Edits to a minibinder against a DUF4913 domain-containing protein

The target was a DUF4913 domain-containing protein, possibly a single domain of it, with the sequence MTSPSAGTGREEFPEEFQEESVEDIRRDEESAARPAELFYGNVGEFVTERFVHFVSRPAPGSGRVWCPEWYRHAEALSRLDSLWRAWEALRWDAGLGMSNWWVHHLDPTVRALLDPVTGPFARCVDGHSSPEPLPVETPPAELFVDQRLPTSRNPFALD

The starting binder had the sequence MLTDADVEGFSELAQLFELYVREENGGEVTEEQLAIYNELMEAYRNSPLRGKPGAPFFSRLRRRRR

Predicted structure:
Amino acid sequence: MTSPSAGTGREEFPEEFQEESVEDIRRDEESAARPAELFYGNVGEFVTERFVHFVSRPAPGSGRVWCPEWYRHAEALSRLDSLWRAWEALRWDAGLGMSNWWVHHLDPTVRALLDPVTGPFARCVDGHSSPEPLPVETPPAELFVDQRLPTSRNPFALD
Amino acid sequence: MLTDADVEGFSELAQLFELYVREENGGEVTEEQLAIYNELMEAYRNSPLRGKPGAPFFSRLRRRRR
Repeated sequence: MTSPSAGTGREEFPEEFQEESVEDIRRDEESAARPAELFYGNVGEFVTERFVHFVSRPAPGSGRVWCPEWYRHAEALSRLDSLWRAWEALRWDAGLGMSNWWVHHLDPTVRALLDPVTGPFARCVDGHSSPEPLPVETPPAELFVDQRLPTSRNPFALD
Repeated sequence: MLTDADVEGFSELAQLFELYVREENGGEVTEEQLAIYNELMEAYRNSPLRGKPGAPFFSRLRRRRR
């Protein structure tokens, strides 16, 4: 093998993400064919070079806001990554691929991101503003049954 | 060329990363976390489990640290 060894897919998962699949990842790289060529190299290129040209700048006063630092929002990164990869797959479908992409991927993504009430950018009116998560209290344990475990309760016995 | 199954798999991985960032920083992505994102996407892209039904890549992947 003549490939440079630095930065290969043989590297360990980040410490936050470890599991037995690490061996699968390394084995995959040794035996796998290279993936088909992408049109864009990453989601950042896709957003900068394509996405922003398909979305009109929101009208002033509409409440719809785009954050130029979109990549600092986990929701936006997730949604735009998925949109990009859907575009990469659907562009090969000469029939209805791009119509599918518009109706089922682009339009819903734009609605979610630019929603003036629920969107991740709603507070970014004067530049990036950090997201705020929904507050939550931990439910009392007895309110929700763990669906992975069989119930052992016997209606004729007190446990 | 990305299949529908590939797109779905990458979407699941992006959502796993989103969950991680939401739990760590309330949804604010740092430069260090973008590096983690890139490593996860590269690992999945190169995996023979890519696009496999039932998301076997993800069923074994979970966070070890909080």

All structures and statements about binding here came from prediction, and none from measurement.

The first round placed phenylalanine at the binder's Leu34 and alanine at Gly54, which made the binder stick more tightly in the prediction. Leu34, in the second helix, had only grazed target Tyr71 and Leu77, whereas phenylalanine packed against both, plausibly because its larger ring reached further across this hydrophobic patch. Position 54, in the third helix, had no lasting contact either way. The pose also shifted, and neither edit could be credited alone. Both were kept in the reference, the best design so far.

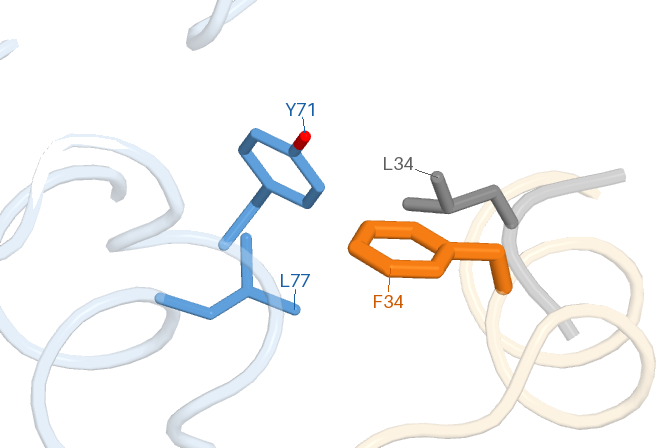
Phenylalanine (orange) in place of binder Leu34 (gray), with target Tyr71 and Leu77 (blue). Dashes in these pictures mark polar contacts in a single prediction; a bond that most other predictions lack is treated as absent in the text.

With valine in place of Leu2 and arginine in place of Glu42, predicted binding was poorer. Leu2, in the binder's N-terminal loop, had rested against target Leu38, Arg85 and Ala89. In a shifted pose, valine touched Glu88 and Ala89 instead, suggesting that it was too short to span the original site. Position 42 stayed clear of the target. Neither edit was kept.

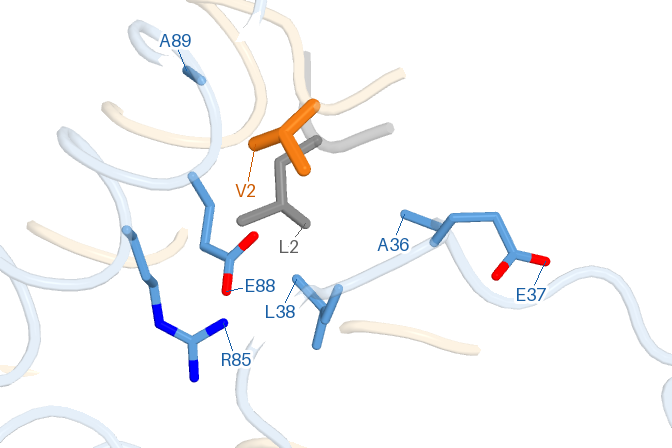
Valine in place of binder Leu2, with target Leu38, Arg85, Glu88, Ala89 and neighbors.

Owing to methionine in place of Gly26 and glutamine in place of Arg64, the modelled complex weakened greatly, and no reliable pose emerged. The binder's Gly26 had lain in a loop, just brushing target Pro131, Glu132 and Pro133, while Arg64 had no persistent contact in the reference. Glycine may have allowed a backbone turn that other residues adopt less easily. The pair was discarded.

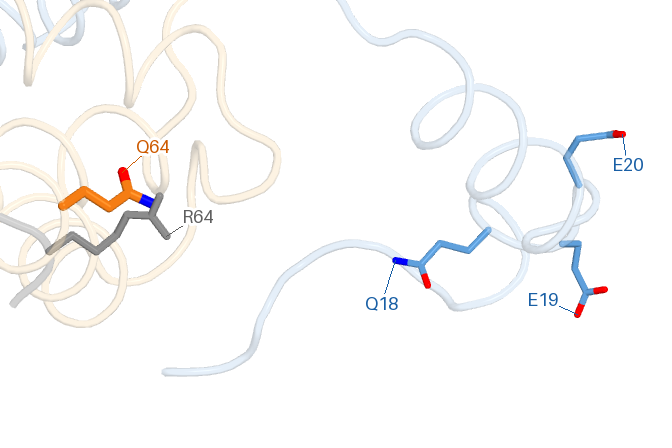
Glutamine in place of binder Arg64, with target Gln18, Glu19 and Glu20.

Our calculations indicated that leucine in place of Phe10, with alanine in place of Leu19, strongly disfavored complex formation. The variant could not be placed with confidence and was dropped. Both positions lay in the binder's first helix, but only Phe10 had engaged the target, lying against Arg85. An aromatic ring offers arginine a flat face that leucine lacks, which might account for the loss.

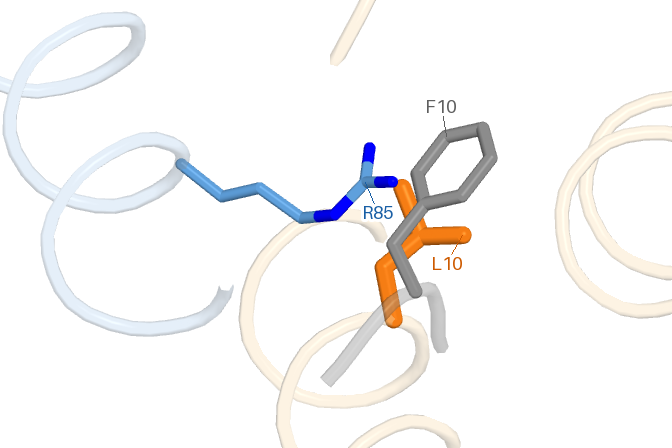
Leucine in place of binder Phe10, with target Arg85.

Set against the reference, a binder with leucine in place of Val29, glycine in place of Arg45 and proline in place of Asn46 was predicted to bind far worse. Its position on the target was uncertain, and it was rejected. Val29, a loop residue, had formed a backbone hydrogen bond with target Arg72 and packed on Arg72 and Ala74, a fit that leucine could have disturbed. The other two positions made no steady contact, but adjacent glycine and proline could have destabilized the second helix.

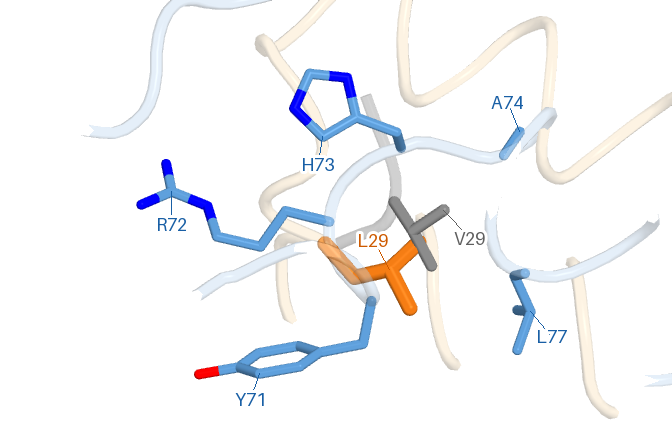
Leucine in place of binder Val29, overlaid on the earlier pose, with target Tyr71 through Ala74 and Leu77.

The next round tried alanine in place of Ser59 and glutamine in place of Arg66, and modelled binding rose. Neither position, in the binder's third helix and at its C-terminus respectively, held a contact with the target before or after. The pose shifted, and alanine may have steadied the helix, but the contacts offered no explanation. This variant became the reference.

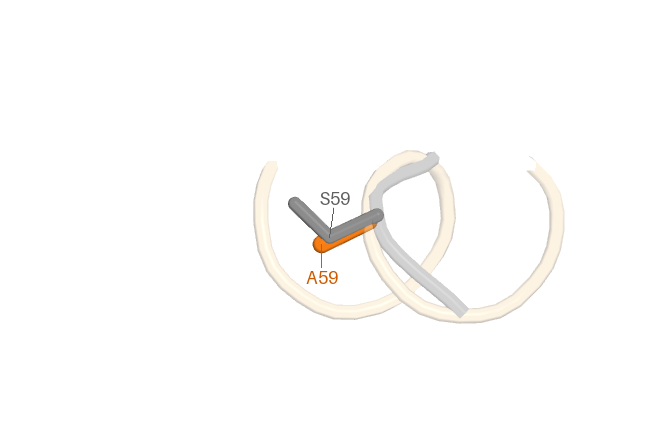
Alanine in place of binder Ser59, with no target residue near enough to show.

Isoleucine in place of Met1, glycine in place of Val21 and threonine in place of Phe34 together made the binder stick far less tightly in the prediction, without a dependable pose. Each edit altered a nonpolar contact: Met1 had packed on target Trp92, Val21 on Ala74, and Phe34 on Tyr71 and Leu77. Glycine removed a side chain and threonine replaced a ring with a small polar group, so several losses may have combined. None was retained.

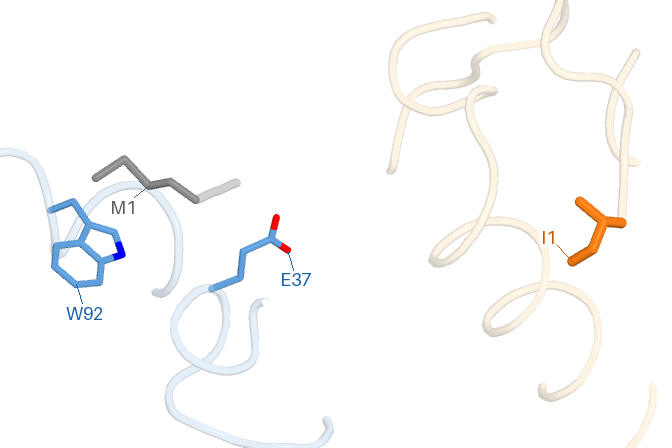
Isoleucine in place of binder Met1, overlaid on the earlier pose, with target Glu37 and Trp92.

When glutamine replaced Met1 and arginine replaced Glu23, the expected binding was much poorer. Glutamine gave up the packing on target Trp92 and only skimmed Pro35 and Ala36, perhaps because its polar amide suited the indole ring less well. Position 23 made no regular contact in either form. The pose moved, and binder Arg50 lost its salt bridge to target Glu37. The reference stood.

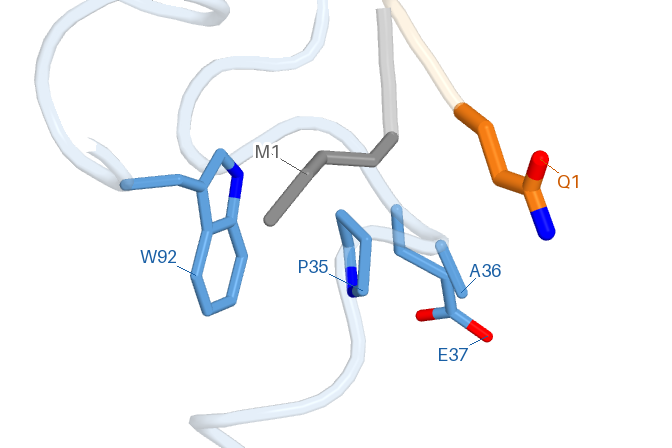
Glutamine in place of binder Met1, with target Pro35, Ala36, Glu37 and Trp92.

With phenylalanine in place of Met1 and tyrosine in place of Ala14, the computed complex weakened sharply and had no trustworthy pose. Ala14, in the binder's first helix, had sat against target Ser78 and Asp81, where there was probably little room for tyrosine. A rigid ring at position 1 might also have fitted Trp92 less well than flexible methionine. Both edits were set aside.

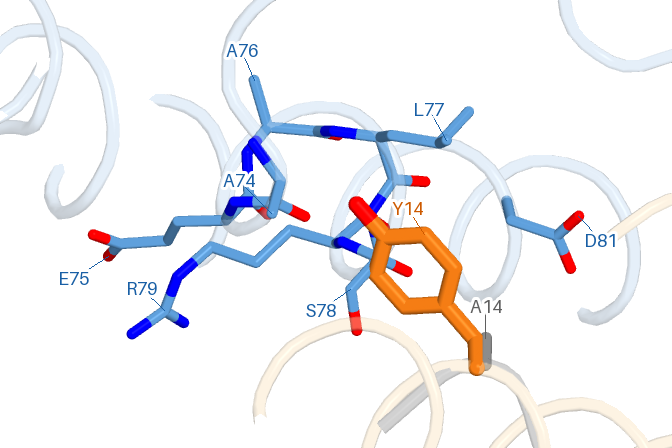
Tyrosine in place of binder Ala14, overlaid on the earlier pose, with target Ser78, Asp81 and neighbors.

The calculations indicated that valine in place of Leu2, now with asparagine in place of Glu18, strongly disfavored the complex, leaving its arrangement unresolved. Binder Glu18 had packed on target Ala74, Glu75 and Ser78 and hydrogen-bonded to Ser78. Asparagine removed a negative charge close to Glu75, but may have been too short to preserve those contacts. Valine again put the packing on Leu38 and Arg85 at risk. Neither was carried forward.

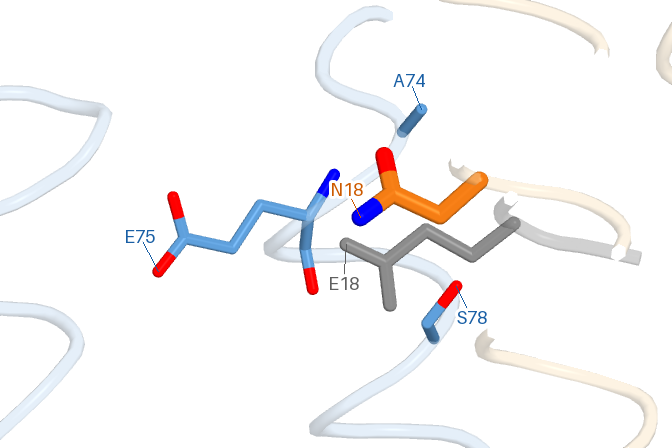
Asparagine in place of binder Glu18, with target Ala74, Glu75 and Ser78.

Compared with the reference, tryptophan in place of Met1 plus threonine in place of Val29 gave far worse predicted binding and no settled pose. Tryptophan added considerable bulk at the contact with target Trp92. Threonine kept valine's branched shape but brought a hydroxyl to the packing against target Arg72 and Ala74. Either change could have been responsible, and both were dropped.

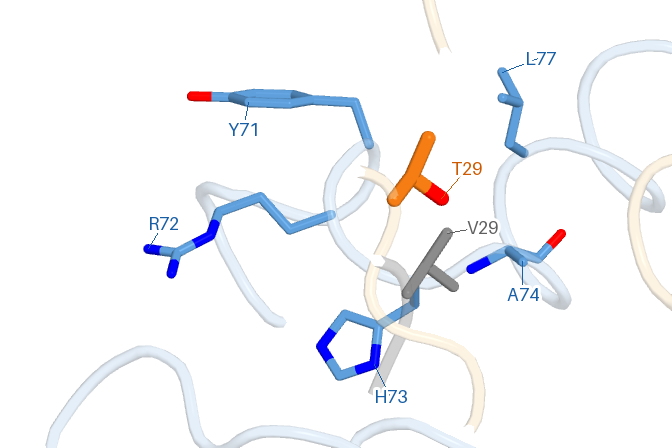
Threonine in place of binder Val29, with target Tyr71 through Ala74 and Leu77.

Serine was then tried in place of Arg45, with phenylalanine in place of Leu61, and binding rose according to the model. Neither helical position had a steady target contact in the reference or the variant. The pose shifted and binder Glu28 lost its packing on target Arg72, so the contacts did not account for the gain. Both edits joined the reference.

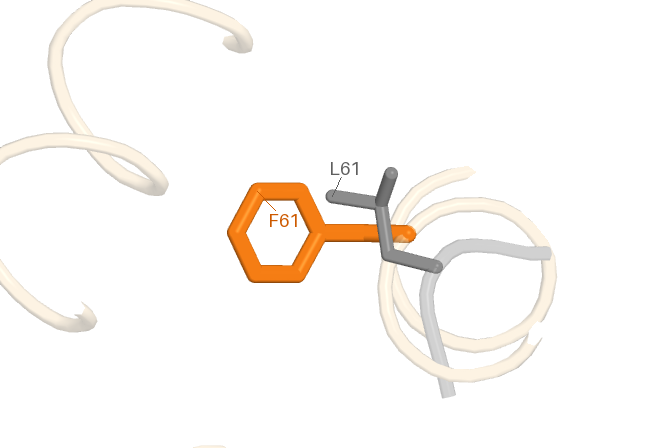
Phenylalanine in place of binder Leu61, with no target residue near enough to show.

Alanine in place of Leu19, arginine in place of Glu42 and alanine in place of Arg63 made the binder stick more tightly in the prediction, and all were kept. None of these helical positions engaged the target before or after. Binder Ala14 and Phe17 stopped packing on target Asp81 and Leu77, respectively, leaving the improvement unexplained. Since Ala19 and Arg42 were tolerated here, their earlier partners, Leu10 and Val2, became the likelier causes of those earlier declines.

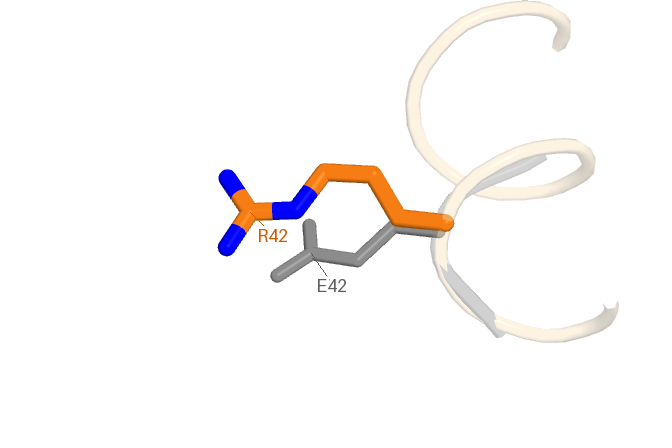
Arginine in place of binder Glu42, with no target residue near enough to show.

When tryptophan replaced both Val7 and Val29 and histidine replaced Arg22, expected binding was far poorer, with no credible pose. The binder's valines had packed on target Arg85 and Ala86, and on Arg72 and Ala74, respectively, sites that large rings could have overcrowded. Arg22 had formed a salt bridge with target Glu75, which the shorter, mostly neutral histidine was unlikely to maintain. The reference was unchanged.

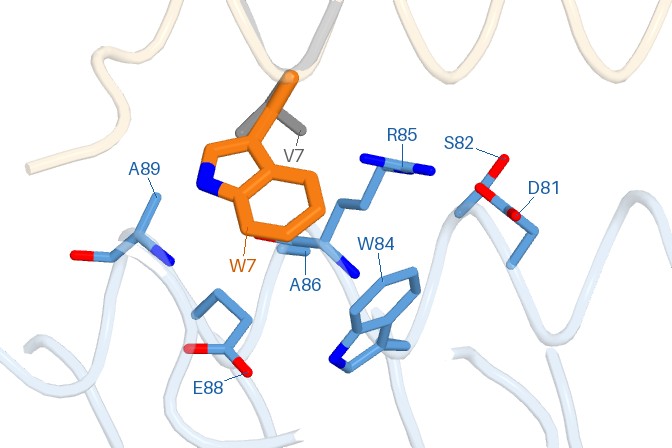
Tryptophan in place of binder Val7, overlaid on the earlier pose, with target Arg85, Ala86 and neighbors.

Owing to tryptophan in place of Glu18 and methionine in place of Gly26, the modelled complex weakened greatly. Tryptophan packed on target Leu77 and Ser78 but lacked glutamate's hydrogen bond to Ser78, while methionine packed on Pro133. In the shifted pose, binder Met1 left Trp92 for Pro35, and Leu2 left Arg85 and Ala89 to pack on Ala36 and form a backbone hydrogen bond with it. The new contacts apparently did not compensate for the old, and the variant was rejected.

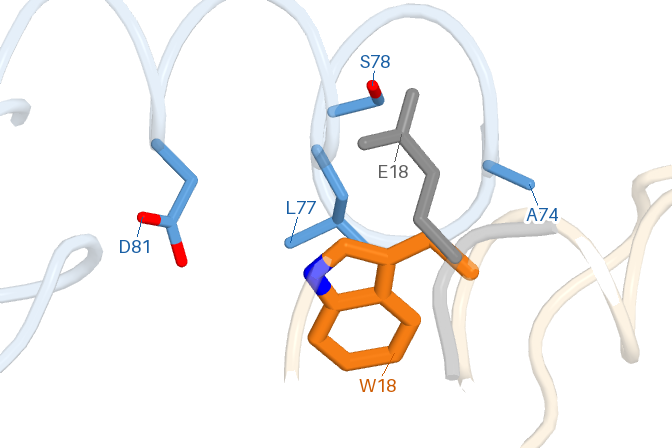
Tryptophan in place of binder Glu18, with the old binder overlaid on the new pose, beside target Ala74, Leu77, Ser78 and Asp81.

Our calculations indicated that glutamate in place of Gly26, with glutamine in place of Glu28, strongly disfavored binding and yielded no reliable pose. Binder Glu28 had formed a salt bridge with target Arg72, hydrogen-bonded to His128 and Ser130, and packed on Arg72, His128 and Pro131. Glutamine could not supply the charge, and replacing glycine may again have strained the loop. Neither edit was kept.

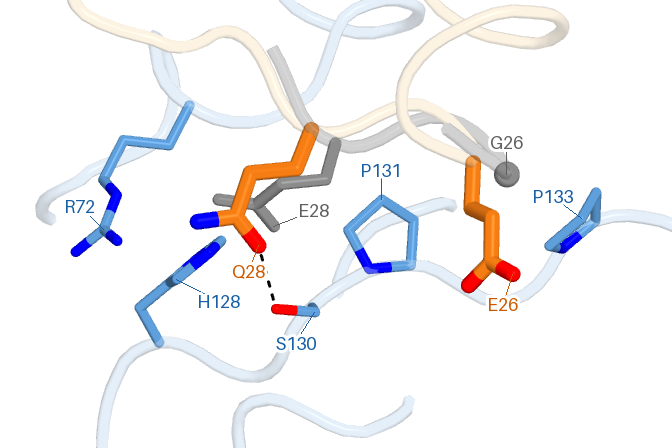
Glutamine in place of binder Glu28 and glutamate in place of Gly26, with target Arg72, His128, Ser130, Pro131 and Pro133.

The best design overall came from the thirteenth round. It had a confidently modelled interface and was predicted to bind far better than the start. It carried Ala19, Phe34, Arg42, Ser45, Ala54, Ala59, Phe61, Ala63 and Gln66, of which only Phe34 steadily touched the target.

Its sequence was MLTDADVEGFSELAQLFEAYVREENGGEVTEEQFAIYNELMRAYSNSPLRGKPAAPFFARFRARRQ

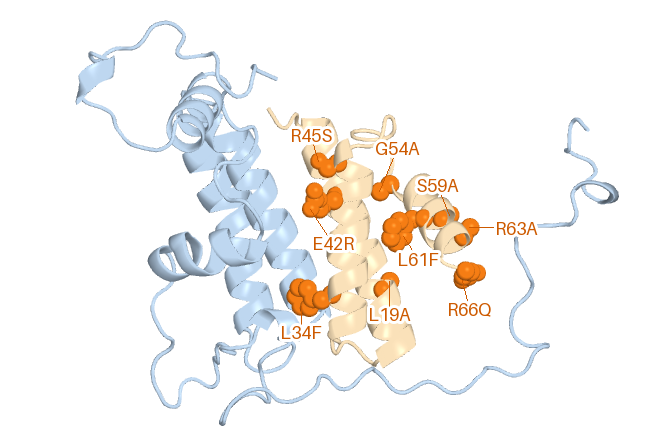
The whole final complex, with the target pale blue, the binder pale orange and the side chains that differ from the start as orange spheres.

The predictions favored a binder with closely fitted nonpolar side chains: flexible Met1 on target Trp92, Leu2 reaching Leu38, Arg85 and Ala89, and aromatic rings at position 10 on Arg85 and position 34 on Tyr71 and Leu77. Compact residues appeared to suit the other packing sites, with Val7 at target Arg85 and Ala86, Ala14 at Ser78, and Val21 and Val29 at Ala74.

The favored polar contacts were salt bridges from binder Arg22, Glu28 and Arg50 to target Glu75, Arg72 and Glu37, respectively, and hydrogen bonds from binder Ser11, Glu18 and Tyr37 to target Ser82, Ser78 and Asp81. The binder's loop used Gly27 and Val29 for backbone bonds to target Ala74 and Arg72, and Glu28 to reach His128 and Ser130.

The predictions argued against replacing the binder's Met1, Glu18, Gly26 or Val29, shortening Leu2, losing the aromatic rings or salt bridges, and putting large rings at the compact sites. Because every round combined edits, these preferences remained inferences about individual positions.